Target, the bacterial chemotaxis protein CheX: MKSYKQITDLLQTITNNHLMLQHFAAGPLDQVDIDKLGQTQYPFLYCEILGANIDNGVMSYDLELLVADMIQTDLTDRNQVYSDTLQMLHDVLNQFIQALANTNTTVEDDYKAELPITCTPFTARFDNELTGWSGSLTIEVSNKNNLCIAPFS

Starting design, a 71-residue minibinder: SRLIVKRVKKLLNYYKDLIDKEATKAYRASLAELKQALKDTIENSPDDEDAFEAVERDVRIWIILFLAQLN

Co-folded model of the target and the binder:
Amino acid sequence: MKSYKQITDLLQTITNNHLMLQHFAAGPLDQVDIDKLGQTQYPFLYCEILGANIDNGVMSYDLELLVADMIQTDLTDRNQVYSDTLQMLHDVLNQFIQALANTNTTVEDDYKAELPITCTPFTARFDNELTGWSGSLTIEVSNKNNLCIAPFS
Amino acid sequence: SRLIVKRVKKLLNYYKDLIDKEATKAYRASLAELKQALKDTIENSPDDEDAFEAVERDVRIWIILFLAQLN
């Protein structure tokens, strides 16, 4: 049975294999390891769990994936950074969906991302300008055998 | 909408001490705009769940970006 940790481990692997992404972090925002996130290199991927639902034996996870990068101080690359961060998010989502399909052939649980995935741009004008895209997705987990193999006593 | 307001306030309260200690003037101004957007949604569009969700998303993004720029 795949867990939330297995989902975040998969996203970590996708990040490690991506030529542009430099850092990955995950977790609910009230449990973030400040030291780990504060060591972020750019661009980075963040995965937030927003919640989980159980309906008729199907578990689903509501996730937000965010890719962020810095705009150069002269601001000449803003449109390029928008384009690049969207492409990175798209790359991650494609690899993630593909990896979920491959996992389904080797485990008893089915994983399925709900489509379409809505992506929303952001810009934050602080002391440094950060920009990027976030995507909201739900991952459904169902048991292939439809028989519960839960660890009951 | 009431649940969204509770979640936003809980999250900001969780980071209150860190924000008070570490946020620059620019971060504080940006956060104040988000707090005003939440207040405006409560007062002017209390039944617009999409507006509440947009503000909550912006607050979550703000927190991620703030934490990522520490150090």

The site was a largely hydrophobic sheet surface on CheX, including F44, Y46, L66 and F122, with the acidic E48 and E64 alongside. It was flanked by target residues L29 to L37 on one side and the loop bearing F126 and D127 on the other. The binder laid helix 3 across the sheet, with helix 1 against target L29 and D30 and helix 2 against target F126. All structures and outcomes here were computed, and none was confirmed by experiment. Each candidate was built on, and compared with, the best design so far, called the template.

The first candidate, Y14F + I63L, left predicted affinity about the same. On helix 1, F14 still lay against target D30 but lacked the hydroxyl to hydrogen-bond with its backbone. On helix 3, L63 touched target L29 as the isoleucine had. The starting design remained the template.

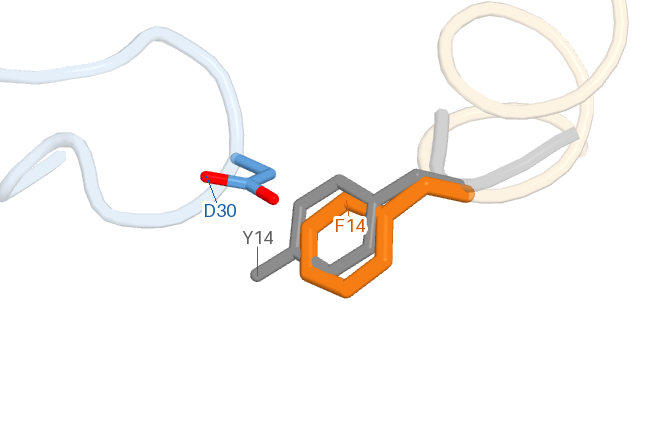
Y14F beside target D30, with the old side chain in gray, the new one in orange and target residues in blue. Here and below, any dashes link polar atoms that lie close in one sampled model; the text follows the consensus of the predictions, so the two can differ.

R60F underperformed in silico. This helix 3 arginine had rested against target L29 and L50 and formed salt bridges with target E48 and E64. Phenylalanine touched E48 and L50 but could not pair with a carboxylate, which probably accounted for the decline.

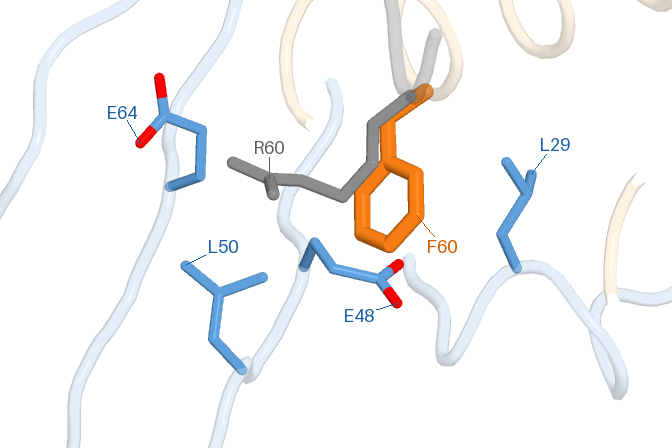
R60F with target L29, E48, L50 and E64.

With Y15R + R60K, computed binding went down. Y15, on helix 1, had hydrogen-bonded to the backbone of target L29 and lain against L29 and I34, whereas R15 found no stable partner. K60 kept the salt bridge to target E48 but let go of E64 and L50. Either substitution could have been responsible.

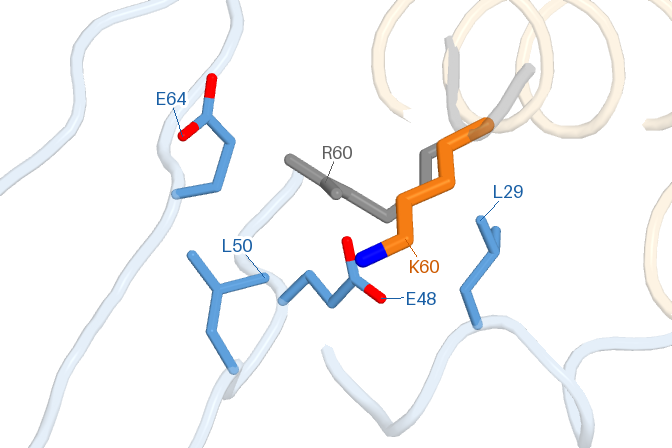
R60K with target L29, E48, L50 and E64.

Y14H + A29E came out ahead in the prediction and became the template. Histidine, a smaller polar ring, preserved both the contact with target D30 and the hydrogen bond to its backbone. Binder position 29, on helix 2, had no persistent target contact before or after. The contacts therefore did not explain the gain.

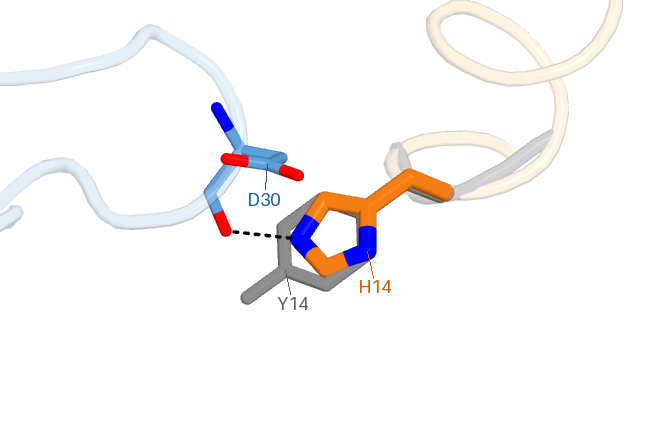
Y14H beside target D30.

Predicted affinity fell sharply with R60Y + L65V, and the complex could not be modelled reliably. The pair removed the arginine's charge and shortened a helix 3 leucine that had reached target F122, F126 and L130. Valine is also less at home in a helix, but its share of the loss was unknown.

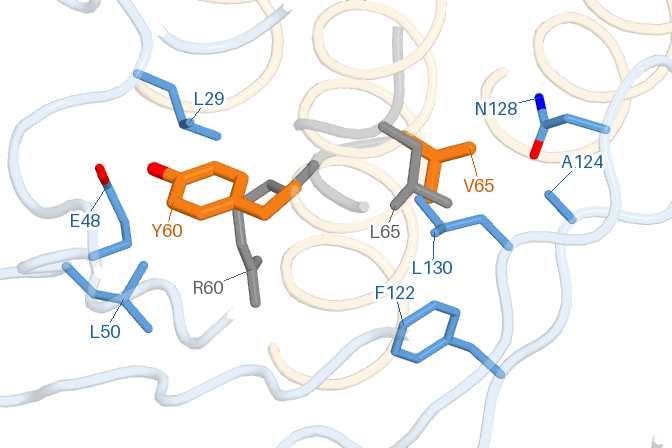
R60Y and L65V with target L29, E48, L50, F122, A124, N128 and L130.

L70W was expected to reduce affinity. The leucine, just beyond helix 3, had only grazed target I34 and G38, and tryptophan grazed G38 alone. The larger ring apparently found no useful surface to cover.

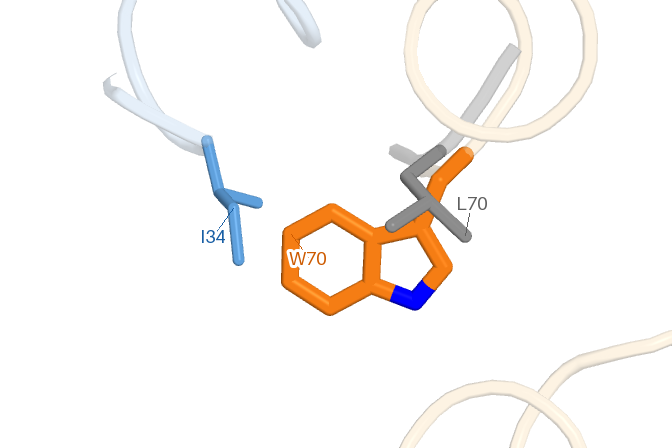
L70W near target I34.

K6Q + I64Y outperformed the template in silico and replaced it. Position 6, on helix 1, stayed clear of the target. On helix 3, I64 had touched target L29, F44 and Y46, and tyrosine kept these while extending to V32, L37 and L66. Binder L18 also met target I34, and binder L65 met target F44. Fuller occupation of this hydrophobic patch was the likeliest explanation, although I64Y was never tried alone.

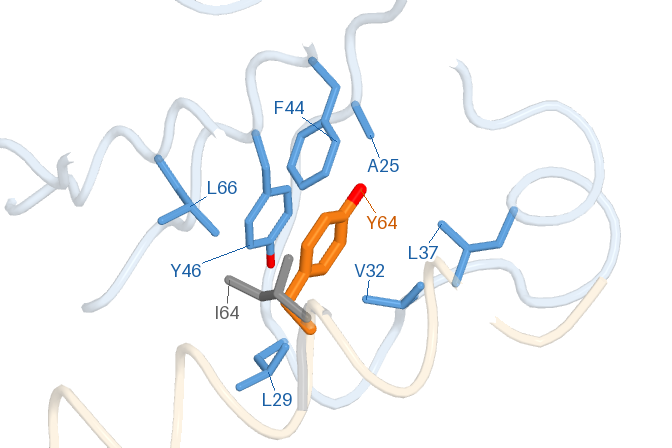
I64Y with target A25, L29, V32, L37, F44, Y46 and L66.

Computed binding went up with Y27Q, which was carried forward. Glutamine on helix 2 lay against target F126 just as tyrosine had. Elsewhere, binder L67 and L70 gained target I34 and binder A68 regained target T40, while R60 lost target L50 and Y64 lost target L66. The smaller side chain may have let the binder settle differently, but the local contact offered no clear explanation.

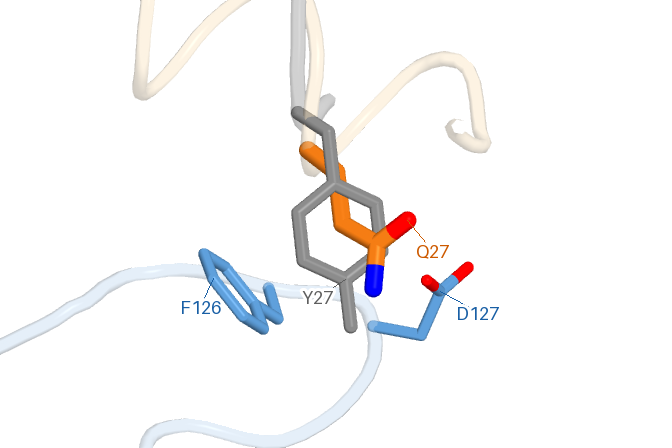
Y27Q beside target F126 and D127.

F66Q came out far behind in the prediction. The helix 3 phenylalanine had rested on target F126, whereas glutamine merely brushed target N128. Binder Q27 also lost F126, and binder T24 no longer lay against target D127. The aromatic ring probably helped to organize the binder's hold on this whole loop.

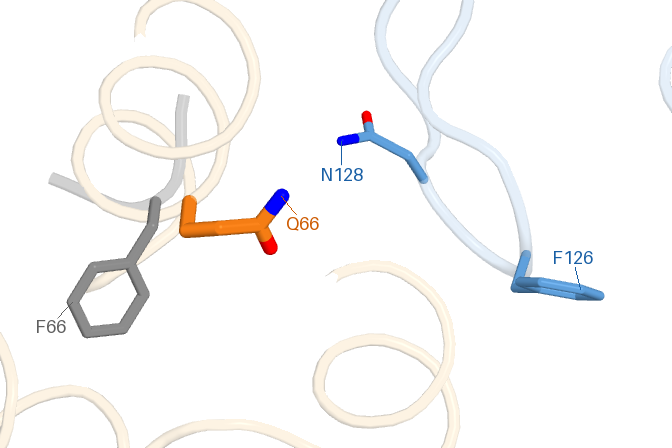
F66Q with target F126 and N128.

For L11P + Q69M, predicted affinity fell. On helix 3, methionine added target M70 and F126 to the L130 contact made by glutamine. Proline, however, scarcely reached target L29, which the leucine had covered, and it may have distorted helix 1 because it lacks a backbone NH. Any benefit from M69 could not be separated out.

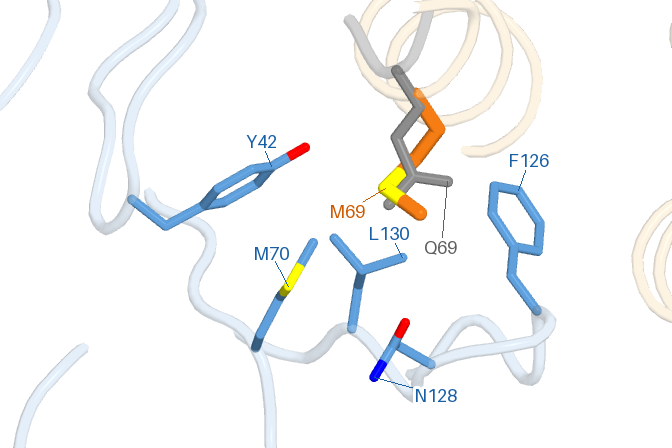
Q69M with target Y42, M70, F126, N128 and L130.

L67M + L70Y underperformed badly in silico and gave no dependable binding mode. L67, on helix 3, had fitted against target V32 and I34, with L70 also on I34. Both replacements were largely hydrophobic, suggesting that shape mattered at this edge, though neither was tested separately.

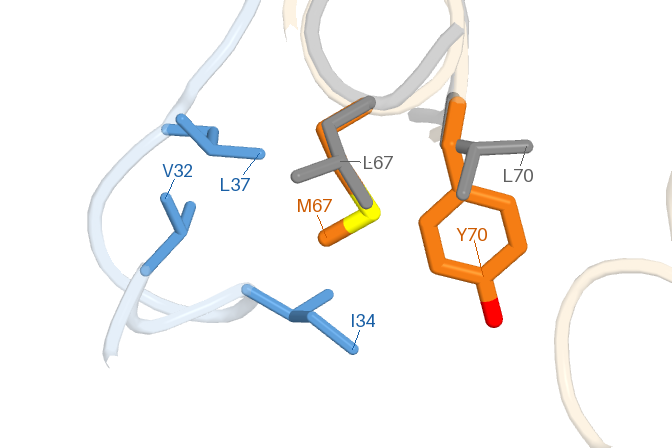
L67M and L70Y with target V32, I34 and L37.

A26E was expected to reduce affinity greatly, and the binder's placement became uncertain. This helix 2 alanine had sat against target F126 and D127. Glutamate would bring a negative charge close to the aspartate, so repulsion was a plausible cause.

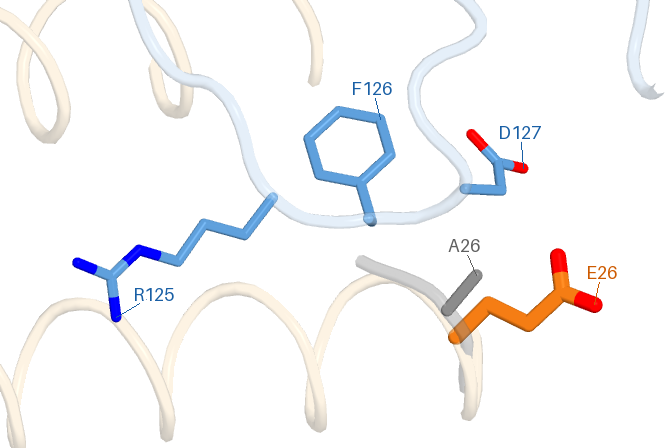
A26E with target R125, F126 and D127.

With R60Y alone, computed binding went down steeply, again without a reliable model of the complex. In this template the arginine touched target L29 and paired with E48. Tyrosine's hydroxyl apparently could not stand in for the positive charge, and this substitution could have sufficed for the earlier loss with L65V.

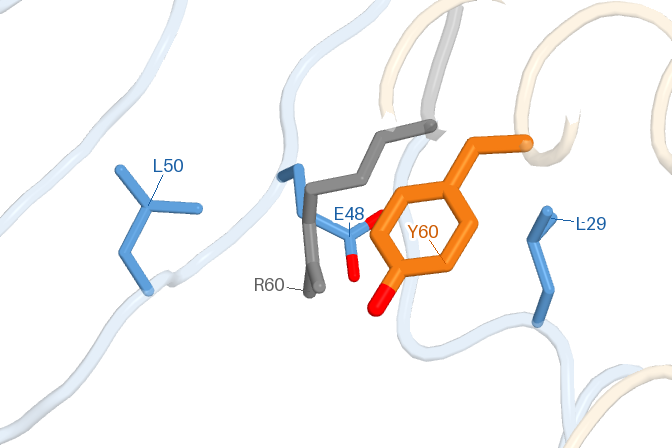
R60Y with target L29, E48 and L50.

Y15F + L67S fell far behind in the prediction, with no well-defined position on the target. Phenylalanine lacked the hydroxyl through which Y15 could bond to the backbone of target L29. Serine removed the nonpolar bulk that had met target V32 and I34. Both changes affected the same flank, and either could have undermined it.

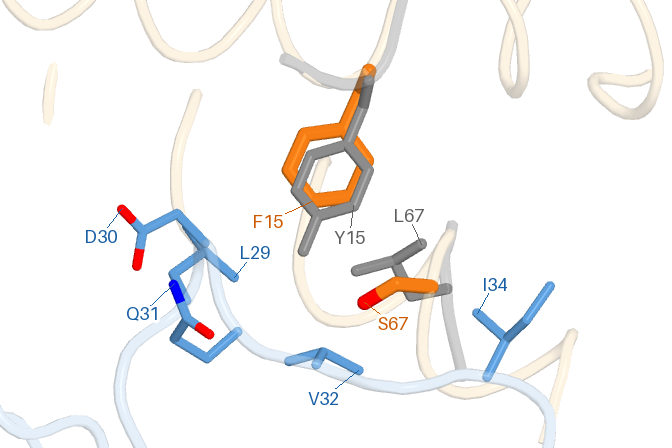
Y15F and L67S with target L29, D30, Q31, V32 and I34, the variant laid onto the earlier design's pose.

Predicted affinity dropped heavily with W62S + L67I. W62, on helix 3, had lain against target F126, which serine hardly reached. I67 touched target L37 in place of V32 and I34, and binder T24 lost its hydrogen bond to target D127. Both flanks were thus disturbed, and the loss could not be assigned to one substitution.

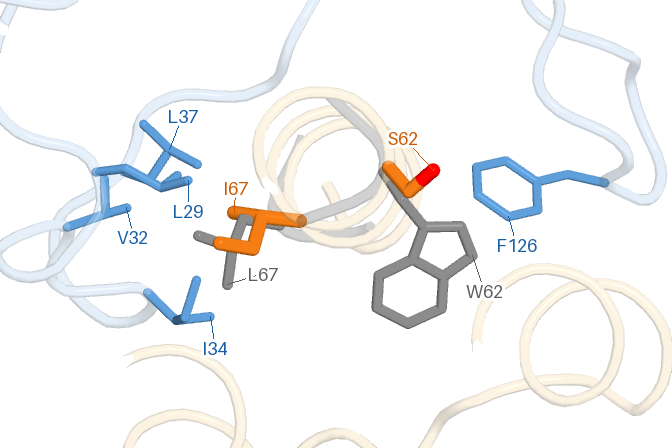
W62S and L67I with target L29, V32, I34, L37 and F126.

A26W performed about as well as the template in silico and was not kept. Tryptophan touched target F126 and D127, as alanine had, and binder R57 formed a salt bridge with target E64. Since so large a residue was accommodated, the trouble with A26E more likely came from charge than from size.

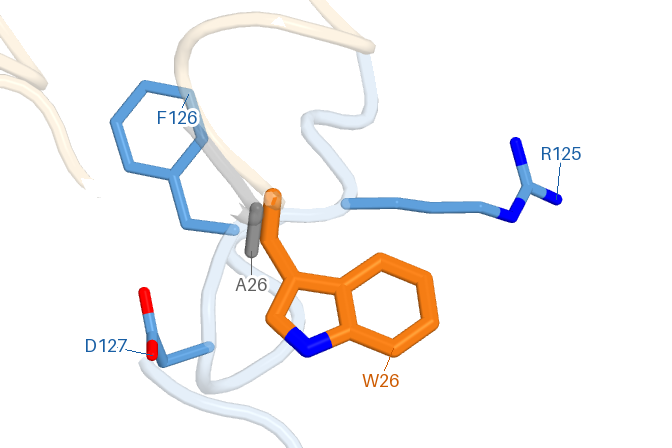
A26W with target R125, F126 and D127.

Y15W + R60K came out behind in the prediction. W15 kept the hydrogen bond to the backbone of target L29 and spread from D30 onto V32 and I34, but binder L67 and L70 both lost I34. K60 retained target L29 and the E48 salt bridge. The indole may have displaced its neighbours, or lysine may have been a poorer fit than arginine, as both candidates containing it underperformed.

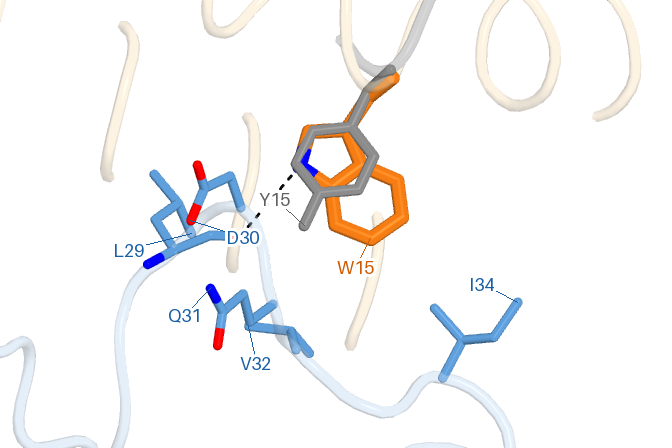
Y15W with target L29, D30, Q31, V32 and I34.

A68R sent computed binding far down and left no credible docked arrangement. The alanine, near the end of helix 3, had sat against target T40. A long, charged side chain probably could not fit where the helix approached the target so closely.

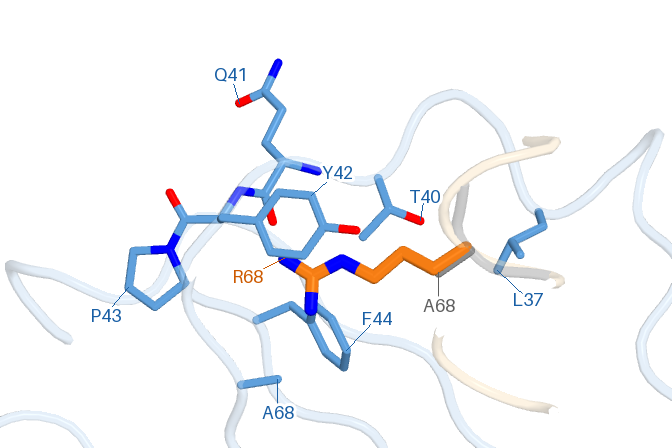
A68R with target L37, T40, Q41, Y42, P43, F44 and A68, the variant laid onto the earlier design's pose.

The best design overall carried K6Q + Y14H + Y27Q + A29E + I64Y. It far outperformed the starting design in silico, and its interface was modelled with confidence.

Final sequence: SRLIVQRVKKLLNHYKDLIDKEATKAQRESLAELKQALKDTIENSPDDEDAFEAVERDVRIWIYLFLAQLN

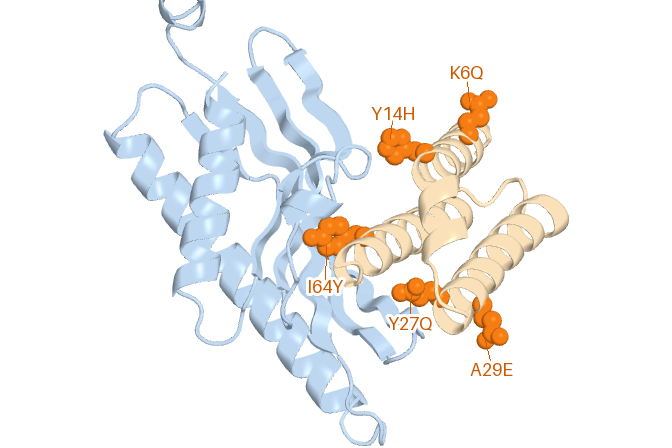
The final complex, with the target in pale blue, the binder in pale orange and the side chains that differ from the start as orange spheres.

Taken together, the predictions favored a hydrophobic helix 3 on the CheX sheet, with tyrosine at binder position 64 spanning target L29, V32, L37, F44 and Y46, supported by binder I61 and L65. They favored arginine at 60 to pair with target E48 and a small residue at 68 against target T40. Around target F126, they preferred phenylalanine at 66, probably tryptophan at 62, glutamine over tyrosine at 27, and an uncharged residue, small or large, at 26. On the other flank, the best design had H14 and Y15 hydrogen-bonding to the target backbone and leucines at 11, 67 and 70 covering target L29, V32 and I34, although most evidence there came from paired substitutions. The predictions argued most clearly against aromatics at 60, glutamate at 26, glutamine at 66, arginine at 68 and tryptophan at 70, and more tentatively against proline in helix 1 or replacing L67.